# Mutating a minibinder against a VRR-NUC domain-containing protein

The target was a VRR-NUC domain-containing protein.

Target sequence: MNPIRIYDSGHRGECRKEYCEQIDSISWLEANYPERWPLIFHCPNEIKASAQHMQRRRKMGVRPGVADIIDFGRHRGAFELKVADSKQASVSRHQMDFLLATAESGGFAAICYGFDQFKLAYADYLAWVAEQEAKAGLG

Starting binder sequence: QFRYRRDDGRTYIVLRVSDDDDDDDDDDDDEFLRPAFERFDHIIKQILKYLASRDDDDDRALAEIRLGDNVFRISRRKDGEFVIVLELRQ

Predicted complex (target, then binder):
Amino acid sequence: MNPIRIYDSGHRGECRKEYCEQIDSISWLEANYPERWPLIFHCPNEIKASAQHMQRRRKMGVRPGVADIIDFGRHRGAFELKVADSKQASVSRHQMDFLLATAESGGFAAICYGFDQFKLAYADYLAWVAEQEAKAGLG
Amino acid sequence: QFRYRRDDGRTYIVLRVSDDDDDDDDDDDDEFLRPAFERFDHIIKQILKYLASRDDDDDRALAEIRLGDNVFRISRRKDGEFVIVLELRQ
Repeated sequence: MNPIRIYDSGHRGECRKEYCEQIDSISWLEANYPERWPLIFHCPNEIKASAQHMQRRRKMGVRPGVADIIDFGRHRGAFELKVADSKQASVSRHQMDFLLATAESGGFAAICYGFDQFKLAYADYLAWVAEQEAKAGLG
Repeated sequence: QFRYRRDDGRTYIVLRVSDDDDDDDDDDDDEFLRPAFERFDHIIKQILKYLASRDDDDDRALAEIRLGDNVFRISRRKDGEFVIVLELRQ
């Protein structure tokens, strides 16, 4: 099983909103990794809707805790984004369960406090992907 | 209860899964761990709390916390203790 990886610079104090970190991360991925971009996506969990609408979405498979950025490419990765100061953020049990399930099933799972930490995590993810591909080539 | 070991630059924290035991809070035991731990203790505690709520019996790396060039690795021993290893680069 892979570990859950946590990327935290130790920053304290003022933070951008979480969605700012998300937008920067997505823009950076599109600009720098066009070969992986077609299988990178975000599952929105912030849709405001009536109770009836939310119940239908649950029946269609929307679930709590799905990580903010999914790389569905070869050797999948799941990345939870948070504000840069980890003392101002929390990870829900649903989010931890999803990340652990990703790791237990053989994927790369990370929690990233800020865009700068997401970049480090994604670099580690790609290095890890290369290792997985090398192992498959040996076998 | 926390225990420290400083050996080849590594530091351990041993956390028992169950209740507080009487412990003999020894200040020397905290000296090497306290500066690194205080910055990230909330994340470490959150992860330990989550992991303790699971029924998992393997002694493997369960989480890694990256702090610049340094890494805390959290694993669970078969006796239920969590071991945290801090590797310092340089």

All structures and effects on binding were computed with a model, and none was measured.

## The binder's third strand and its surroundings

Round 1 introduced A61P and L67A into the binder's third strand, where A61 grazed target P3 and L67 grazed target D8. With both made, predicted recognition of the target improved, and the variant became the working design. Both positions remained marginal, and binder R39 moved near the like-charged target R12, so the contacts did not explain the gain.

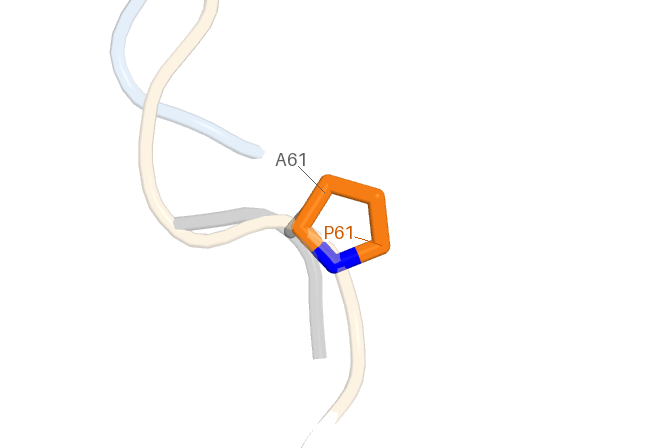
A61P, with no target residue close enough to draw; in all close-ups the old side chain is gray, the new one orange and target residues blue. Here and below, any dashes link polar atoms that lie close in one sampled model; only those that persist from model to model count as bonds in the text.

Round 2 combined Y50W, E64S and I65V. Binder Y50 lay against target R93, M96, D97 and L100 and hydrogen-bonded to D97. Binder E64 touched target P3, paired its backbone with I4 and I6 and formed a salt bridge with R5, while binder I65 rested on target I6. The result was a far looser predicted binder than the working design. The model could not place it reliably, perhaps because helix and strand contacts had been disturbed together.

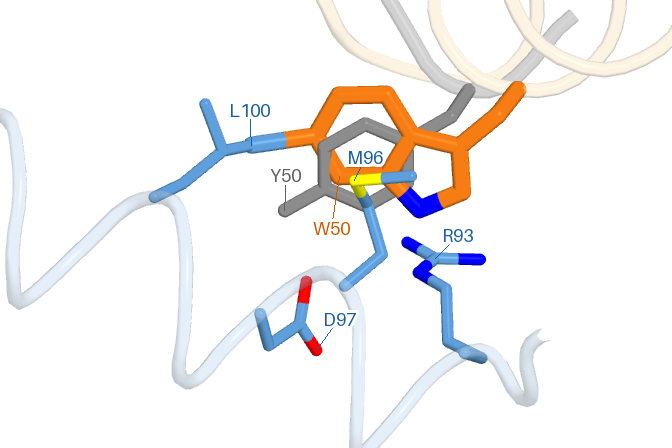
Y50W beside target R93, M96, D97 and L100.

Round 3 made E81D and I84L in the binder's fifth strand, where neither residue had a steady target contact. Set against the working design, the variant's predicted binding was about the same, and it was not kept. The new residues also lacked steady contacts, as expected of conservative changes away from the interface.

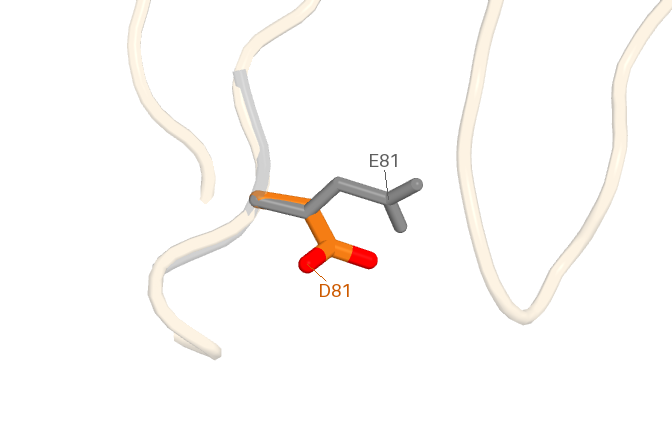
E81D, with no target residue near enough to be shown.

Round 4 combined Y50W with D56L and A67L. Binder Y50 covered target R93, M96, D97 and L100, binder D56 sat near the like-charged target E104, and binder A67 skimmed target D8. With these mutations in place, the binder was predicted to underperform the working design. Binder L56 reached target M1 and binder L67 brushed target D8 to G10, but of the tyrosine's partners W50 kept only M96. Binder I43 and I47 also lost contact with target I6 and M96, respectively, suggesting that the bulky indole unseated the helix.

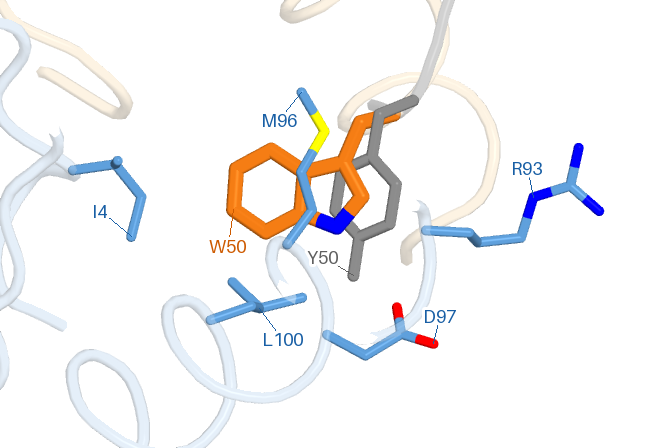
Y50W with target I4, R93, M96, D97 and L100.

## Along the target's I4–R12 segment

Round 5 tested I65T and R66K. Binder I65 rested on target I6, while binder R66 paired its backbone with target I6 and D8, lay along Y7 and formed a salt bridge with D124. Against the working design, the variant was predicted to bind far more weakly. No dependable complex emerged. Threonine put a hydroxyl at a hydrophobic contact and lysine lacked arginine's flat guanidinium group, so either could have been responsible.

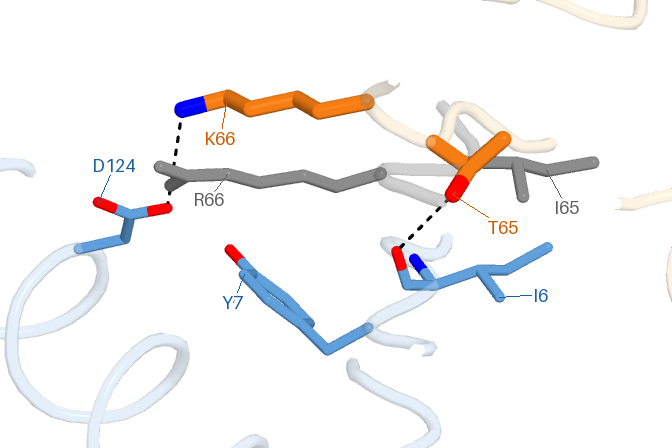
R66K and I65T near target I6, Y7 and D124.

Round 6 made I43D and S53R in the binder's first helix. I43 touched target I6, D8 and S86, and S53 hydrogen-bonded to target R93. Once these were made, predicted recognition deteriorated. Binder D43 still touched target I6 but brought its negative charge close to target D8, and binder R53 found no steady partner. Charge repulsion and the lost hydrogen bond probably both contributed.

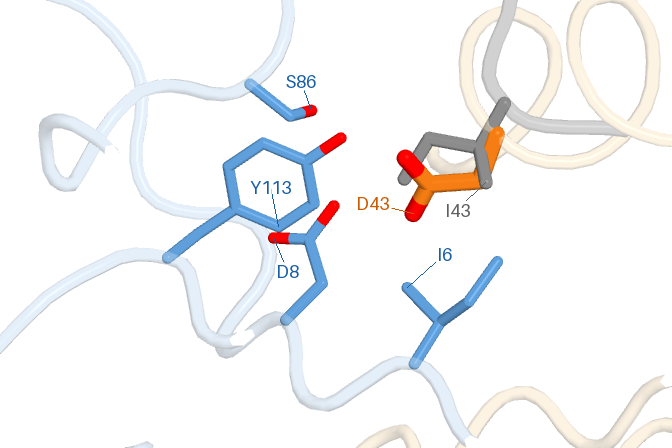
I43D among target I6, D8, S86 and Y113.

Round 7 evaluated F40R and A63L. Binder F40 leaned on target D8 and G10, and binder A63 lightly touched target P3, I4 and I6. The resulting binder was predicted to be looser than the working design. Yet binder R40 gained a salt bridge with target D8 and hydrogen bonds to the backbone of D8 and S9, and binder L63 settled against target I4 and I6. Exposed polar bonds may not have repaid the loss of the aromatic ring, or leucine may have crowded the strand.

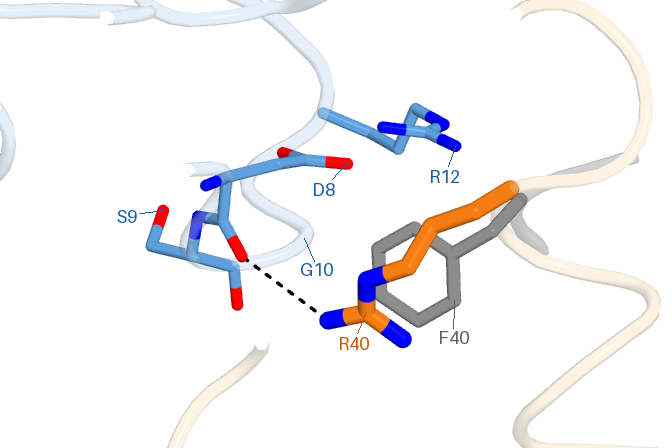
F40R next to target D8, S9, G10 and R12.

Round 8 paired R60Y with A67R. Binder R60 lay against target M1, and binder A67 only skimmed target D8. Compared with the working design, predicted binding was far inferior. The variant had no trustworthy bound position. Although arginine might have complemented target D8, its length may have been hard to accommodate, and the effect of losing binder R60 could not be separated out.

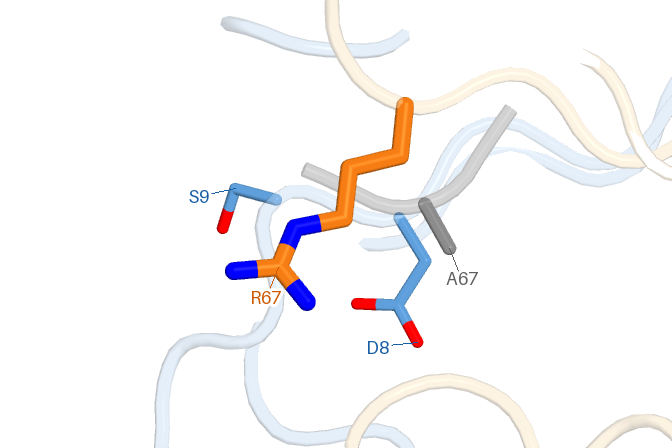
A67R beside target D8 and S9.

Round 9 made E38D and G68Q. Binder E38 grazed target K87, and binder G68 formed a backbone hydrogen bond with target D8. With these in place, the binder appeared in the model to fall short of the working design. Binder D38 stayed peripheral, whereas Q68 exchanged the bond to target D8 for contact with S9 and a hydrogen bond to its backbone. Glycine's flexibility may have been what let the backbone pairing extend into this loop.

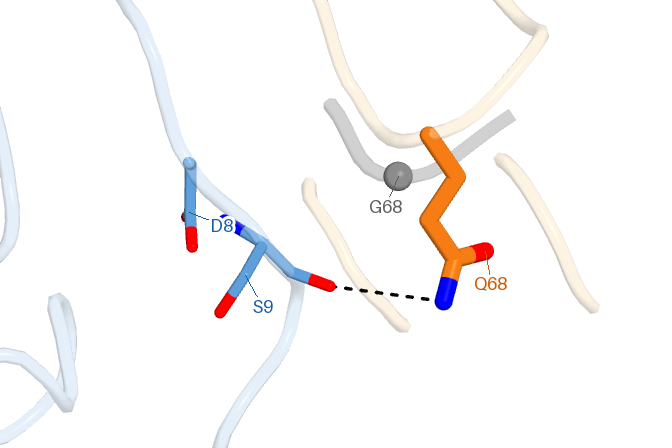
G68Q beside target D8 and S9.

Round 10 combined I47L, L62I and A67H. Binder I47 touched target I6 and M96, binder L62 paired its backbone with target I4, and binder A67 sat at the edge of target D8. Versus the working design, the variant's computed binding was far weaker. Its placement was too uncertain to read contacts from. Altered branching at 47 or 62 could have spoiled a close fit, as could a ring at 67.

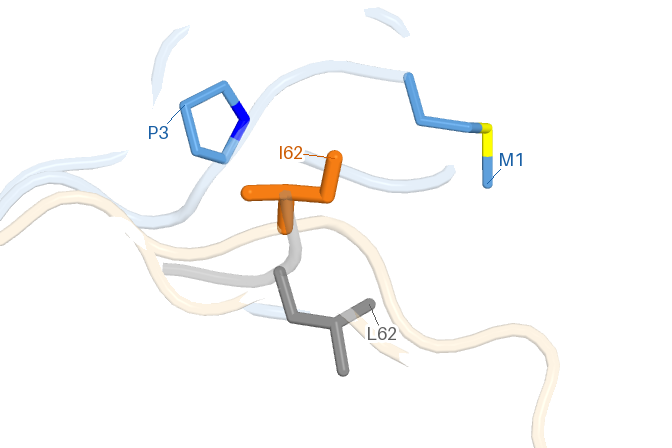
L62I near target M1 and P3.

## The first helix and the loop that follows it

Round 11 tested R54E and I65Q. Binder R54 lay on target L100 and formed a salt bridge with E104, and binder I65 rested on target I6. With both made, predicted recognition deteriorated sharply. The model found no convincing complex. Glutamate would have faced target E104 with the same charge, and glutamine would have put a polar amide against target I6.

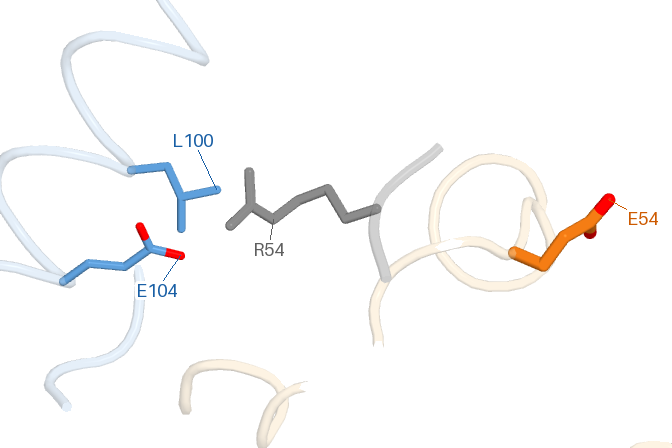
R54E overlaid on the working design's pose, with target L100 and E104.

Round 12 combined Q46E, R54P and G68L. Binder Q46 lightly touched target S90, V91 and Y113, binder R54 engaged target L100 and E104, and binder G68 bonded to the backbone of target D8. This gave a far looser predicted binder than the working design. With no reliable structure, the cause remained open: proline could have distorted the loop, leucine could have restricted the backbone at 68, and glutamate added charge at the interface.

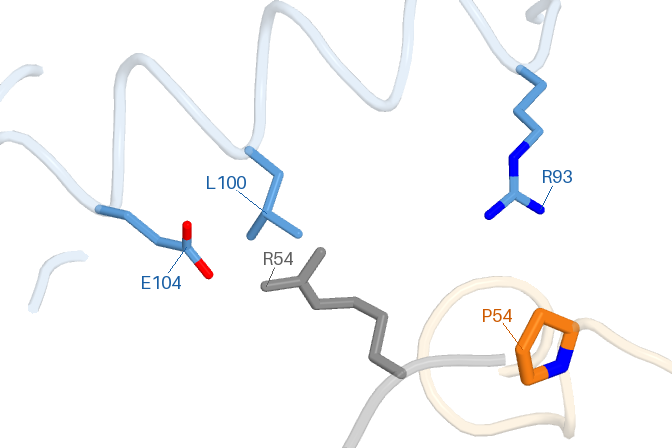
R54P superposed on the working design's pose, with target R93, L100 and E104.

Round 13 made I43L and I47M. Both binder isoleucines touched target I6, with I43 also reaching target D8 and S86, and I47 reaching target M96. Set against the working design, the variant showed superior predicted binding and replaced it. Binder L43 kept target I6 and D8 and exchanged S86 for Y113, while M47 retained both partners. The pair probably fitted this largely hydrophobic patch better, and both residues favor helices more than isoleucine does.

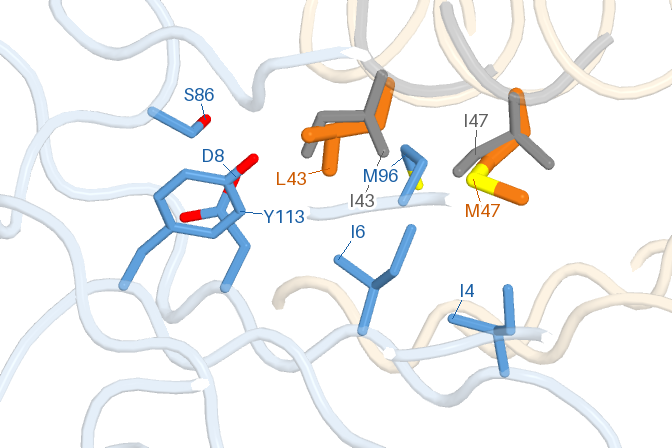
I43L and I47M among target I4, I6, D8, S86, M96 and Y113.

## The third strand and the helix beside it

Round 14 tested A63L and E64V. Binder A63 grazed target P3 and I4, and binder E64 touched target P3 and paired its backbone with I4 and I6. With these in place, the binder was expected to underperform the working design. Binder V64 preserved the pairing and L63 pressed against target I4. However, binder L43 lost target I6, R54 lost its salt bridge to target E104, and R60 left target M1. As in round 7, the extra bulk at 63 may have shifted the fit.

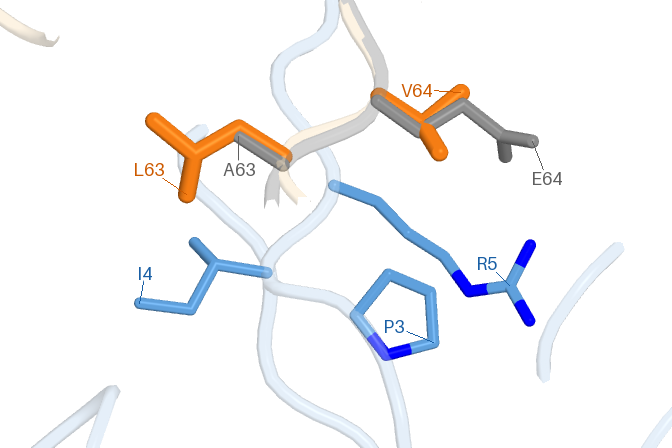
E64V and A63L near target P3, I4 and R5.

Round 15 made L43I and A67E. Binder L43 contacted target I6, D8 and Y113, and binder A67 skimmed target D8. Relative to the working design, the variant was predicted to bind far more weakly. Binder I43 returned to target S86 in place of Y113, and binder E67 brushed target D8 and S9. Binder G68 lost its backbone bond to target D8, and binder R39 lost its hold on target G10. Because earlier designs had tolerated I43, glutamate beside the acidic D8 was the likelier main cause.

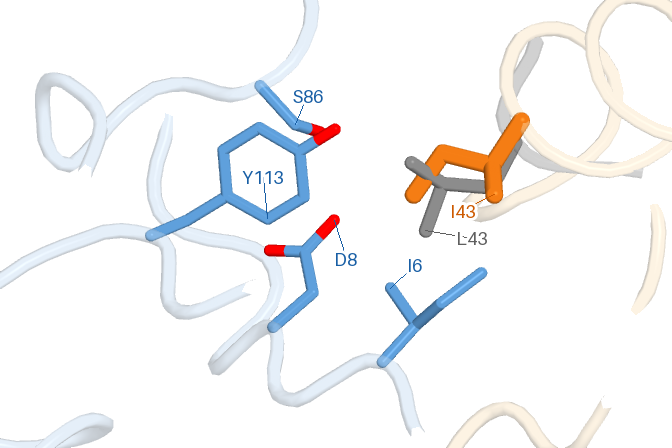
L43I among target I6, D8, S86 and Y113.

Round 16 combined Y50L, R54L and E64D. Binder Y50 covered target R93, M96, D97 and L100, hydrogen-bonding to D97. Binder R54 touched target L100 and formed a salt bridge with E104, and binder E64 ran along target P3, I4 and I6. With all three made, predicted recognition improved, and the variant became the working design.

Binder L50 nestled against target V91, R93 and M96, with a backbone hydrogen bond to R93. Binder L54 kept target L100, and D64 preserved the strand contacts. Elsewhere in the binder, R60 took over the salt bridge to target E104, Q46 bonded to the backbone of target V91, and M47 moved from target M96 to I111. The smaller residue at 50 may have let the helix seat more closely, although no mutation was tested alone.

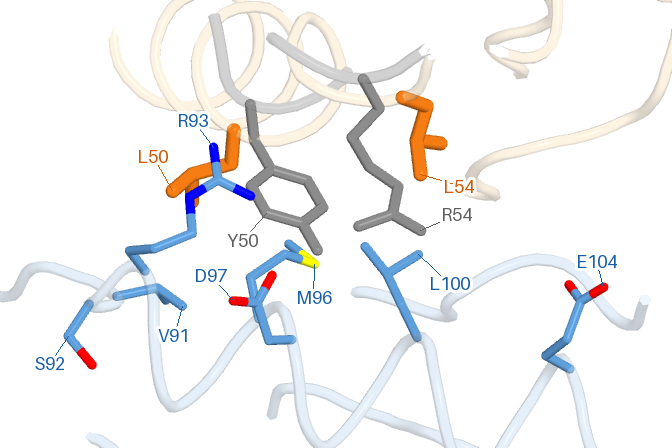
Y50L and R54L with target V91, S92, R93, M96, D97, L100 and E104.

Round 17 evaluated L54E and L62E. Binder L54 rested on target L100, and binder L62 paired its backbone with target I4. The resulting binder was predicted to be far looser than the working design. It could not be positioned with confidence. As in round 11, glutamate at 54 would have sat near target E104, and a charge at 62 may have destabilized the strand.

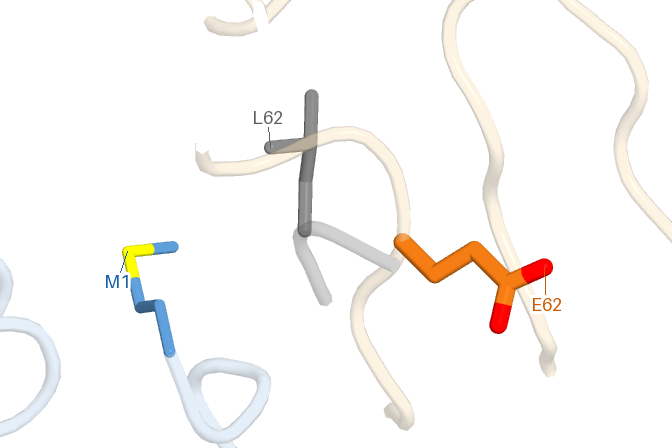
L62E mapped onto the working design's pose, near target M1.

Round 18 combined L50F, L62A and I65T. Binder L50 contacted target V91, R93 and M96, binder L62 paired with target I4, and binder I65 touched target I6. Against the working design, predicted binding was far inferior. The model settled on no credible arrangement. Trimming hydrophobic side chains at 62 and 65 probably weakened the strand's support, and the larger ring at 50 may have added strain.

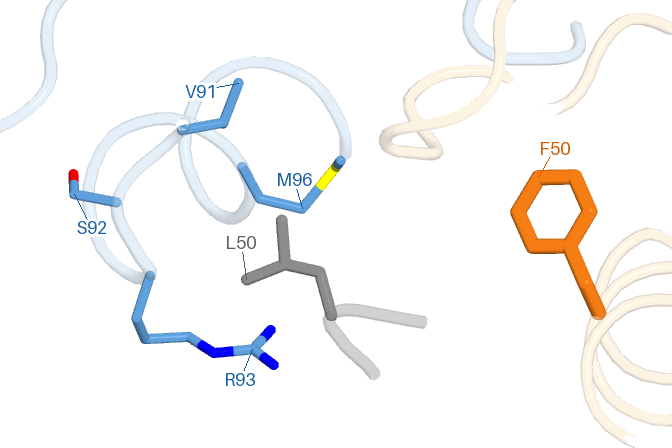
L50F laid over the working design's pose, with target V91, S92, R93 and M96.

## The resulting interface

The best design was that of round 16, carrying I43L, I47M, Y50L, R54L, A61P, E64D and L67A. Its modelled interface was confident, and its predicted binding was far better than that of the starting design.

Final binder sequence: QFRYRRDDGRTYIVLRVSDDDDDDDDDDDDEFLRPAFERFDHLIKQMLKLLASLDDDDDRPLADIRAGDNVFRISRRKDGEFVIVLELRQ

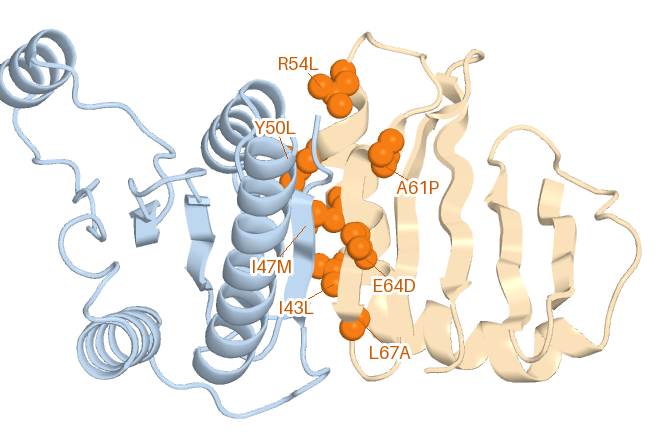
The final complex, with the target pale blue, the binder pale orange and side chains that differ from the start as orange spheres.

The predictions favored a binder that paired a strand with the target and laid a helix alongside it. Binder positions 62, 64, 66 and 68 made backbone hydrogen bonds to target I4, I6 and D8. The preferred side chains there were leucine at 62, aspartate at 64, a hydrophobic isoleucine at 65 against target I6, and arginine at 66 reaching target Y7 and D124. Small residues were favored at 63, 67 and 68.

On the helix side, the predictions favored aliphatic side chains: binder L43 and M47 over target I6, I111 and Y113, L50 against target V91, R93 and M96, and L54 on target L100. Around these, binder F40 covered target D8 and G10, binder R39, H42, Q46 and S53 supplied hydrogen bonds, and binder R60 paired with target E104.

The predictions disfavored acidic residues facing target D8 or E104, tryptophan at binder position 50, added bulk at 63, 67 or 68, and every replacement tried at 62 or 65. Because mutations always came in groups, each single-position preference remained an inference.